# A nanobody against the citrate lyase acyl carrier protein

An arginine sits among glutamates on one helix of the bacterial citrate lyase acyl carrier protein, a positive charge on a largely acidic face. This helix and a neighbouring strand form most of the site for our binder, a 124-residue nanobody. All structures and binding changes here are computed from predicted interfaces, and none is measured.

Target sequence: MNPSKMAVSGSLESSDVMVRVRPAEVLTLEIKSPVLEQYGEAIRETVAEVLADRGVTAAEIELIDRGALDCTIRARLQTALERSID

Starting binder: QVQLVESGGGLVQAGGSLRLSCAASGFTSDIGDTGWYRQAPGKQRELVAAITSRGSILYGDSVKGRFTISRGNAKNTVYLQMNSLSVEDTAVYYCARFDYGPISPDSLKLYLYWGQGTQVTVSS

A model of the two together, with the target as the first chain:
């Protein structure tokens, strides 16, 4: 289910991730992380799995990671997507 | 320039099988998160199966147990083996894959690219 409105989840606190989703015509993903060089591929794959599982085909998604575990990233993205549906 | 080419679609009788192929070219990496989606007339495009660059696999509930996604020996190719087909599987099947967009010093951007689609028609 694609976003129908802008929504956010999470925070900029240590070990958390802030996720913003917005409606869009294409699917774009922007990841900002202090561990991007080391863990960027793993973060990207976690996001891609959630998006595929939830059937997201068009959205603008921004993640601002502050060292979150994969399970935290998954949870925040899922929550933001749920909040983005009317 | 990036390109996704689907092949293997066609007409098949109910209970039959088809194997779809998705060949990627021009992408930054040989291996990328790739998925199969389908769209029947009057319906929204839905996930069929996805395989990540690390090999994690997801299936849509309606195809679980009947369809198999796999990556070929040439890492730029992804397959969808479709068994036990029914009329409800009739749709245009699309391959989709991420690639990198513009990169800034502290961020990574990715765009999802789509193929043109291949028609699968299951006759009763």
């Amino acid at each position: 289910m694609n976003p129908s409105k802008m929504a956010v989840s999470g925070s900029l606190e240590s070990s958390d991730v802030m996720v913003r989703v917005r409606p869009a015509e294409v699917l774009t993903l922007e990841i900002k992380s202090p561990v991007l060089e080391q863990y960027g591929e793993a973060i990207r794959e976690t996001v891609a799995e959630v998006l595929a599982d939830r059937g997201v085909t068009a959205a603008e998604i921004e993640l601002i990671d502050r060292g979150a575990l994969d399970c935290t990233i998954r949870a925040r993205l899922q929550t933001a997507l749920e909040r983005s549906i009317d | 320039q990036v390109q996704l080419v689907e092949s293997g679609g066609g007409l098949v009788q109910a209970g039959g099988s088809l194997r779809l192929s998705c060949a990627a070219s021009g992408f930054t990496s040989d291996i990328g998160d790739t998925g199969w989606y389908r769209q029947a007339p009057g319906k929204q495009r839905e996930l069929v199966a996805a395989i990540t660059s690390r090999g994690s696999i997801l299936y849509g509930d309606s195809v679980k147990g009947r369809f198999t996604i796999s990556r070929g020996n040439a890492k730029n190719t992804v397959y969808l083996q479709m068994n036990s087909l029914s009329v409800e599987d009739t749709a245009v099947y699309y391959c989709a894959r991420f690639d990198y967009g513009p990169i800034s010093p502290d961020s990574l951007k990715l765009y999802l690219y789509w193929g043109q689609g291949t028609q699968v028609t299951v006759s009763s």

Residues are numbered sequentially along each chain, without an antibody scheme. At the start, the binder's CDR2 loop faces target Glu41, Arg44 and Glu45 on the helix. In CDR3, binder Leu108, Leu110 and Leu112 form backbone hydrogen bonds with target Ile31, Leu29 and Leu27 on the strand. Each mutant is made from and compared with the template, meaning the best design so far.

## CDR2 at the helix, CDR3 at the strand

R54F has a strongly negative predicted binding outlook. Binder Arg54 lies against target Ala42 and holds Glu45 through a salt bridge and a backbone hydrogen bond. Phenylalanine cannot pair with a carboxylate, which may be why the mutant has no reliable placement on the target.

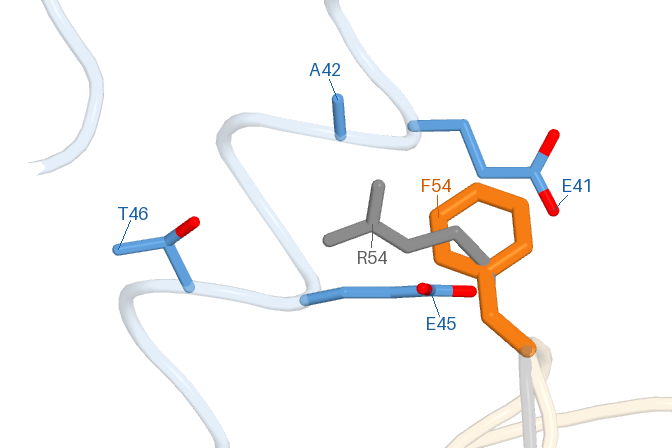
R54F, laid onto the template's pose, with the old side chain gray, the new one orange, and target Glu41, Ala42, Glu45 and Thr46 blue. The close-ups each come from a single predicted structure, whose polar contacts are dashed; the discussion ignores those that don't recur across predictions.

The L108N mutant is one to drop, as it is predicted to bind far worse. Besides its backbone bond, binder Leu108 rests on target Leu36. With asparagine the pose becomes uncertain, and a polar amide plausibly suits this greasy spot poorly.

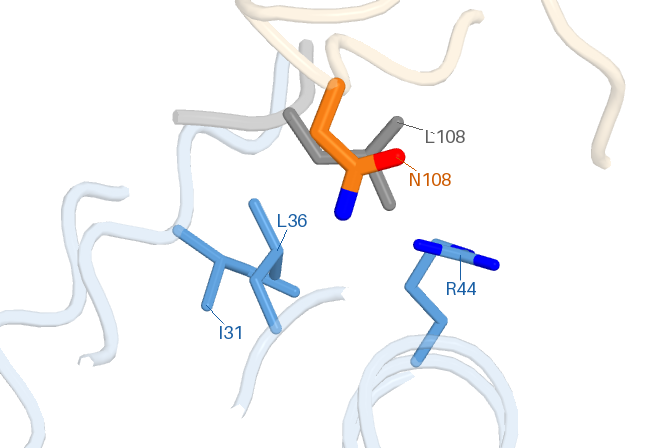
L108N beside target Ile31, Leu36 and Arg44.

It seems that R54G and L108D, placed together in the template, are very unfavorable to modelled binding. The binder gives up the side chains that meet target Glu45 and Leu36, and no dependable complex emerges. We cannot divide the damage between the swaps.

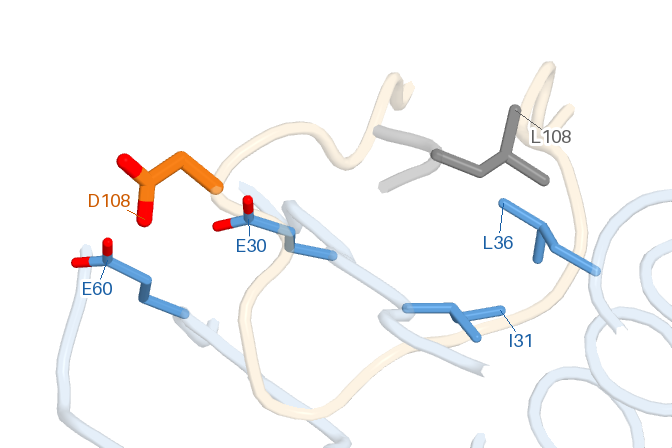
L108D, laid onto the template's pose, with target Glu30, Ile31, Leu36 and Glu60.

Judged against the template, the mutant with S53D and S56I has a far looser predicted hold. Binder Ser53 hydrogen-bonds to target Glu41, Arg44 and Glu45, while binder Ser56 only grazes target Glu49. The new pose is too uncertain to read, but adding an acid among glutamates is a likely source of repulsion.

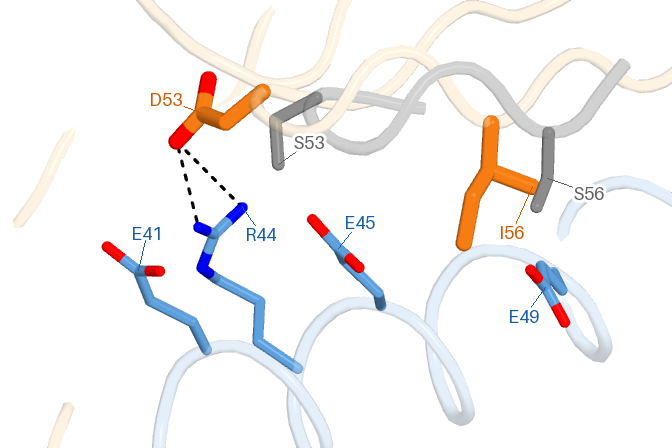
S53D and S56I near target Glu41, Arg44, Glu45 and Glu49.

A note on D33S with S53R: predicted binding goes down. In CDR1, binder Asp33 forms a salt bridge with target Arg44, whereas serine merely brushes target Ala48. The new binder Arg53 trades serine's hydrogen bonds for a salt bridge to target Glu41, and its neighbours lose some contact with target Glu45. The losses apparently outweigh the gains, and the starting design remains the template.

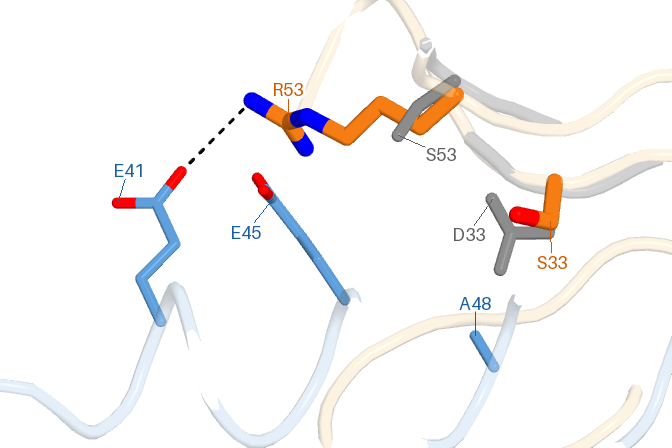
S53R and D33S with target Glu41, Glu45 and Ala48, the old binder laid onto the new pose.

## The strand pairing and its surroundings

For L108T, the computed binding outlook is positive, and this mutant becomes the template. Threonine keeps both the backbone bond to target Ile31 and the contact with Leu36, perhaps helped by a methyl group that asparagine lacks. These unchanged contacts do not explain the gain. Elsewhere, binder Thr52 acquires a hydrogen bond to target Glu45, which may contribute.

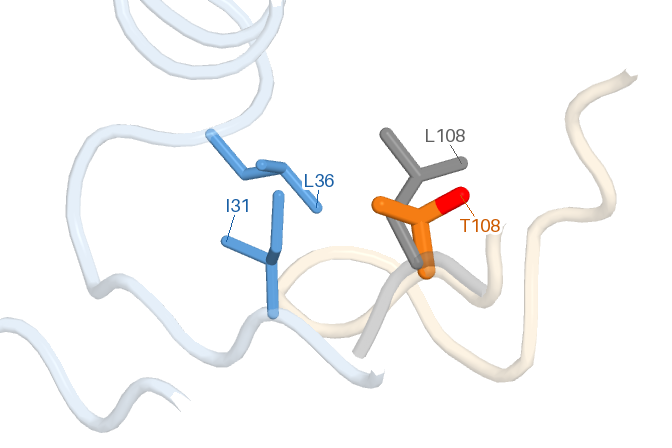
L108T beside target Ile31 and Leu36.

The mutant carrying Y100P and L112I is dropped, with far worse predicted binding. Binder Tyr100 leans on target Arg44, and binder Leu112 on target Leu27. Proline removes the aromatic ring and restricts the backbone, while isoleucine moves a branch nearer the paired main chain. Either could disturb CDR3, but there is no trustworthy pose to consult.

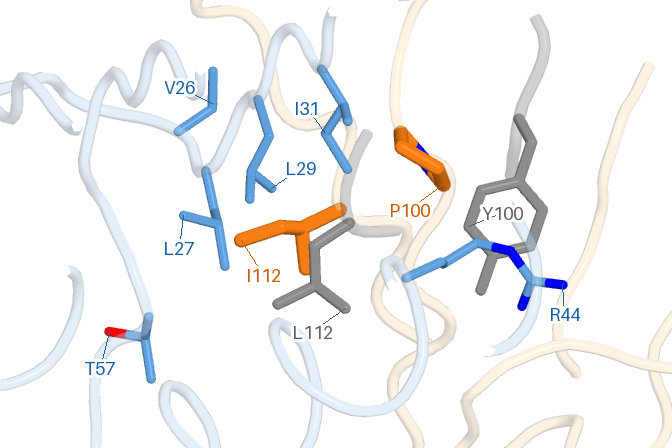
L112I and Y100P, laid onto the template's pose, with target residues including Leu27, Leu29 and Arg44.

In the template, L58K with L110D appears highly unfavorable to computed binding. Binder Lys58 leaves target Ala52 and Asp53 to pair with Glu49, but also comes close to target Arg74. Binder Asp110 keeps its backbone bond and pairs with target Arg44, while losing leucine's packing against target Leu29 and Ile31. Binder Arg54 also loses its bridge to target Glu45. New salt bridges, it seems, need not repay what they displace.

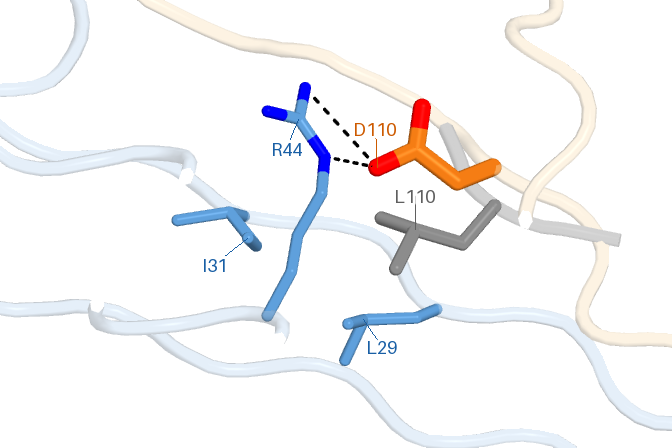
L110D among target Leu29, Ile31 and Arg44.

Compared with the template, the F98L and L110I mutant has a looser modelled hold. Binder Phe98 spans target Leu27, Leu29 and Ala48, but the smaller leucine hardly reaches even Ala48. Binder Ile110 stays paired with the strand yet loses target Ile31. Thinner nonpolar packing is the probable cost.

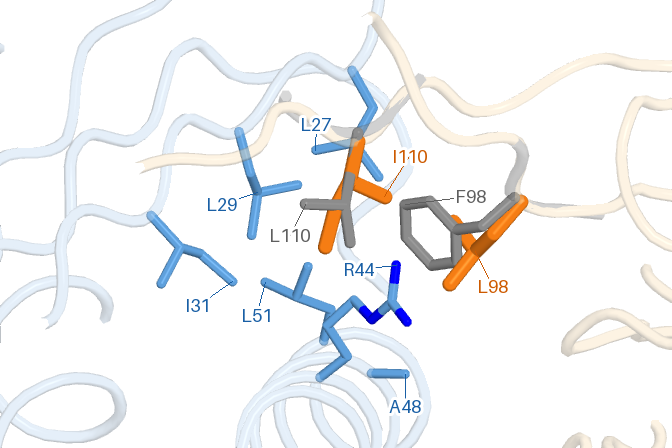
L110I and F98L with target Leu27, Leu29, Ile31, Arg44, Ala48 and Leu51.

With R54G alone, expected binding goes down sharply. Glycine removes the side chain lying along target Glu41, Ala42 and Glu45, and the binder can no longer be placed with confidence. Since phenylalanine also fares badly here, the trouble is probably the loss of arginine more than the size of its replacement.

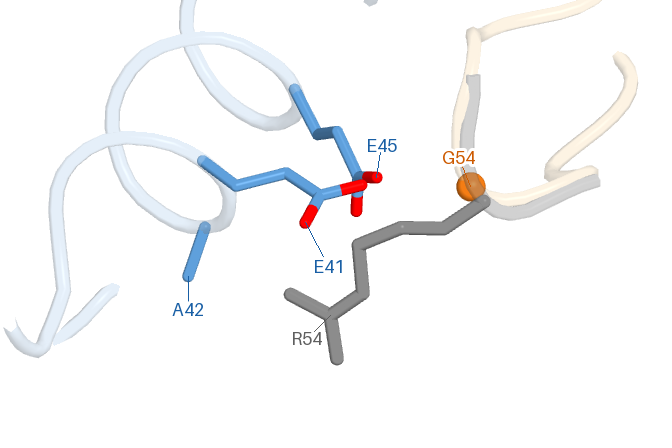
R54G near target Glu41, Ala42 and Glu45.

T108L with Y111K has a neutral predicted binding outlook, so the template stays. Binder position 108 keeps its contacts with target Ile31 and Leu36, and binder Lys111 rests on target Thr28 as tyrosine does. The first swap reverses an earlier gain, so lysine may be compensating, though it is never tested alone.

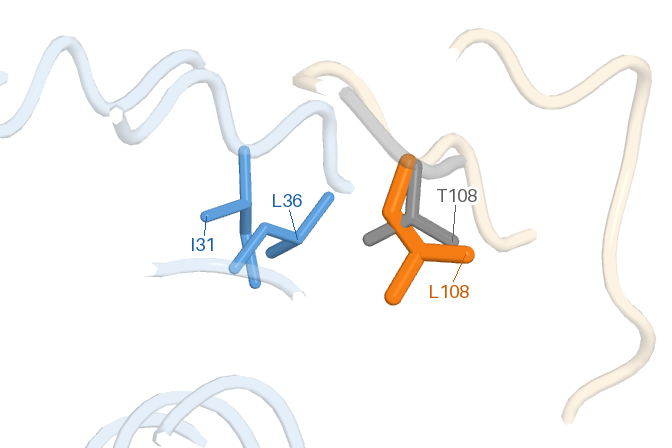
T108L beside target Ile31 and Leu36.

The mutant with S56K and S107M is set aside, being predicted to bind worse. Both binder serines only skim the target. Their replacements reach further, with lysine forming a salt bridge to target Glu49 and methionine lying against target Glu30 and Lys32. However, binder Ile103 loses target Glu30 and binder Leu110 loses target Ile31. The contacts alone do not settle why the balance is negative.

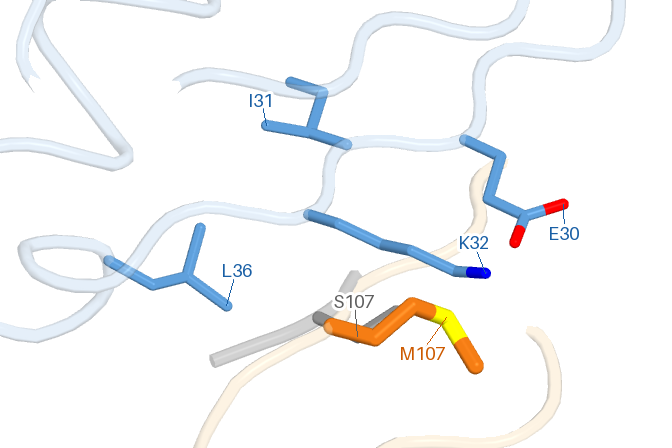
S107M near target Glu30, Ile31, Lys32 and Leu36.

Placed in the template, D106T and L110A seem favorable to predicted binding, and both are carried forward. Binder Thr106 keeps a backbone bond to target Ser33 while shedding a negative charge, which may suit this acidic site. Binder Ala110 keeps its backbone bond but loses packing against target Leu29, Ile31 and Arg44, and binder Thr108 now settles against target Ile31. Neither swap is isolated, but leucine at 110 is evidently dispensable in this setting.

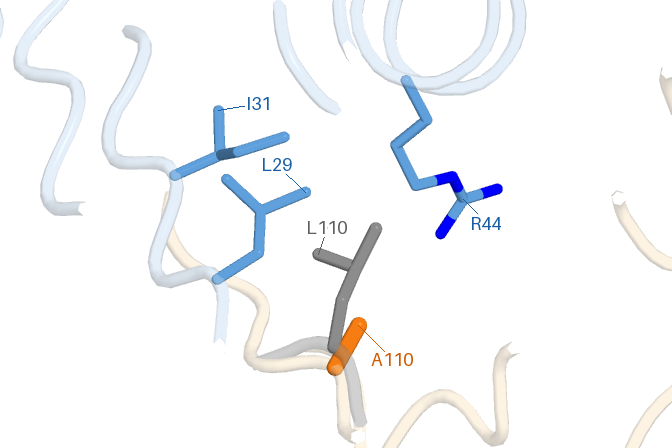
L110A among target Leu29, Ile31 and Arg44.

## The helix face and target Leu36

Against this template, the R54Y and K109M mutant has a much looser computed hold. Binder Tyr54 still touches target Glu41 and Glu45, but lacks arginine's salt bridge and backbone hydrogen bond. Binder Met109 lies against target Glu30, which lysine only grazes. Earlier single swaps make position 54 the likelier cause.

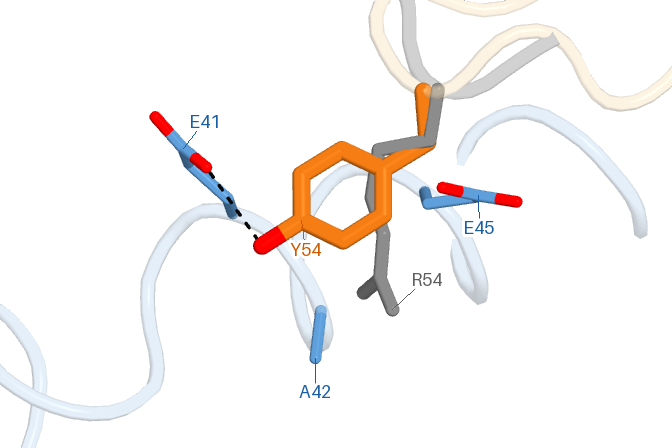
R54Y near target Glu41, Ala42 and Glu45.

A note on T108L with Y111R: predicted binding goes up, giving a new template. Binder Leu108 reaches target Arg44 as well as Ile31 and Leu36, possibly using room left by the alanine at binder position 110. Binder Arg111 keeps tyrosine's contact with target Thr28, though not Val26, and adds positive charge. Either the room or the arginine could explain why this pair fares differently from T108L with Y111K.

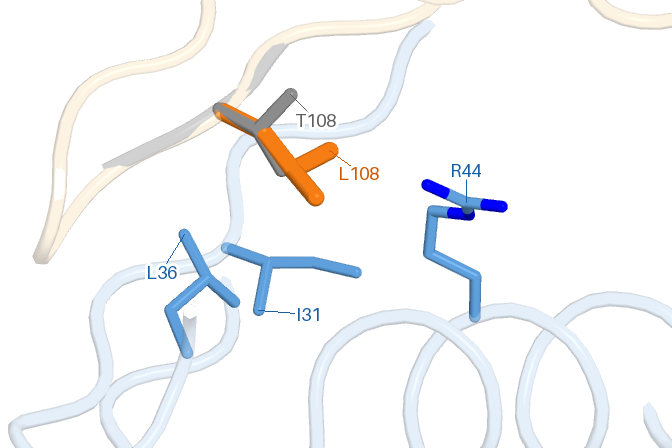
T108L beside target Ile31, Leu36 and Arg44.

P102R has a positive modelled binding outlook and joins the template. Binder Pro102 makes no steady target contact, whereas arginine lies against target Leu36, presumably through the nonpolar stretch of its side chain. Binder Thr106 also gains packing against target Ser33, although binder Arg54 loses its backbone bond to target Glu45.

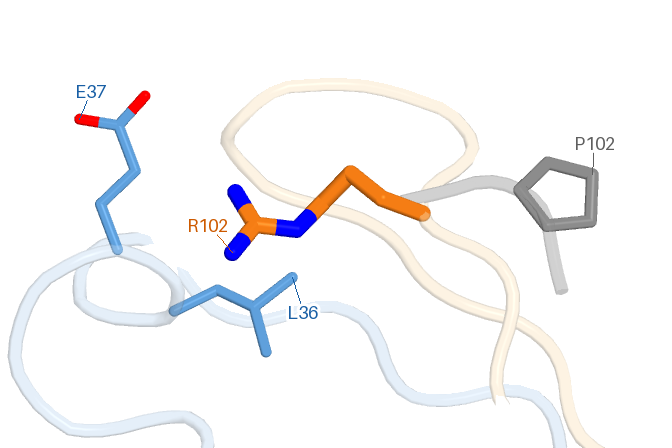
P102R near target Leu36 and Glu37.

The mutant with S53R and L58F is a keeper, predicted to bind better. By now binder Ser53 scarcely reaches target Arg44, and arginine adds a salt bridge to target Glu41 despite that nearby like charge. Binder Phe58 covers target Ala52 in addition to Glu49 and Asp53. Binder Arg54 regains its backbone bond to target Glu45 but loses the salt bridge. S53R appears in an unfavorable pair earlier, so its value may depend on context, or the gain may belong to phenylalanine.

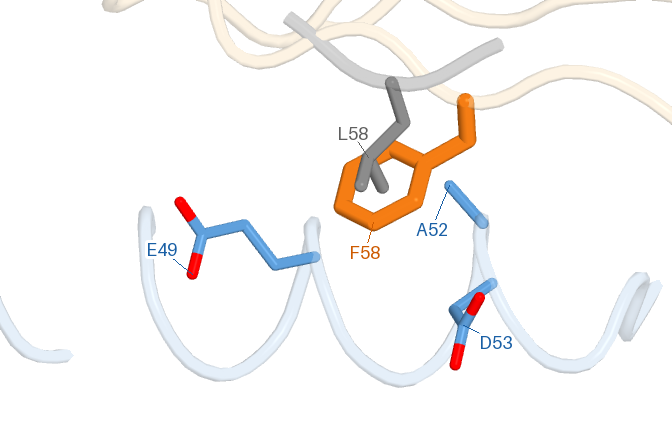
L58F beside target Glu49, Ala52 and Asp53.

## The whole interface

This last mutant is the best design, with a confidently modelled interface and far better predicted binding than the start. It carries S53R, L58F, P102R, D106T, L110A and Y111R, with binder position 108 back at leucine.

Final binder: QVQLVESGGGLVQAGGSLRLSCAASGFTSDIGDTGWYRQAPGKQRELVAAITRRGSIFYGDSVKGRFTISRGNAKNTVYLQMNSLSVEDTAVYYCARFDYGRISPTSLKARLYWGQGTQVTVSS

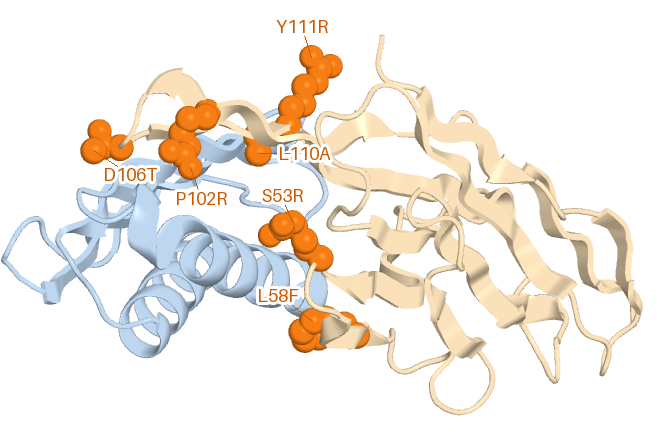
The final complex, target pale blue and binder pale orange, with side chains that differ from the start as orange spheres.

Along the target's strand and adjoining loop, the predictions favor backbone pairing of binder positions 106, 108, 110 and 112 with target Ser33, Ile31, Leu29 and Leu27. Leucine or threonine suits 108, and alanine can suffice at 110. Binder Arg102 adds useful contact with target Leu36. Binder Phe98, Tyr100 and Leu112 look worth keeping, although that evidence comes from paired swaps.

At the acidic helix, the predictions favor binder Arg54 above all, facing target Glu45, even though that salt bridge is absent from the final model. Arginine at binder position 53 and phenylalanine at 58 are favored as a pair. The predictions argue against glycine or an aromatic ring at 54, asparagine at 108 and, less certainly because each comes with another swap, aspartate at 53, 108 or 110.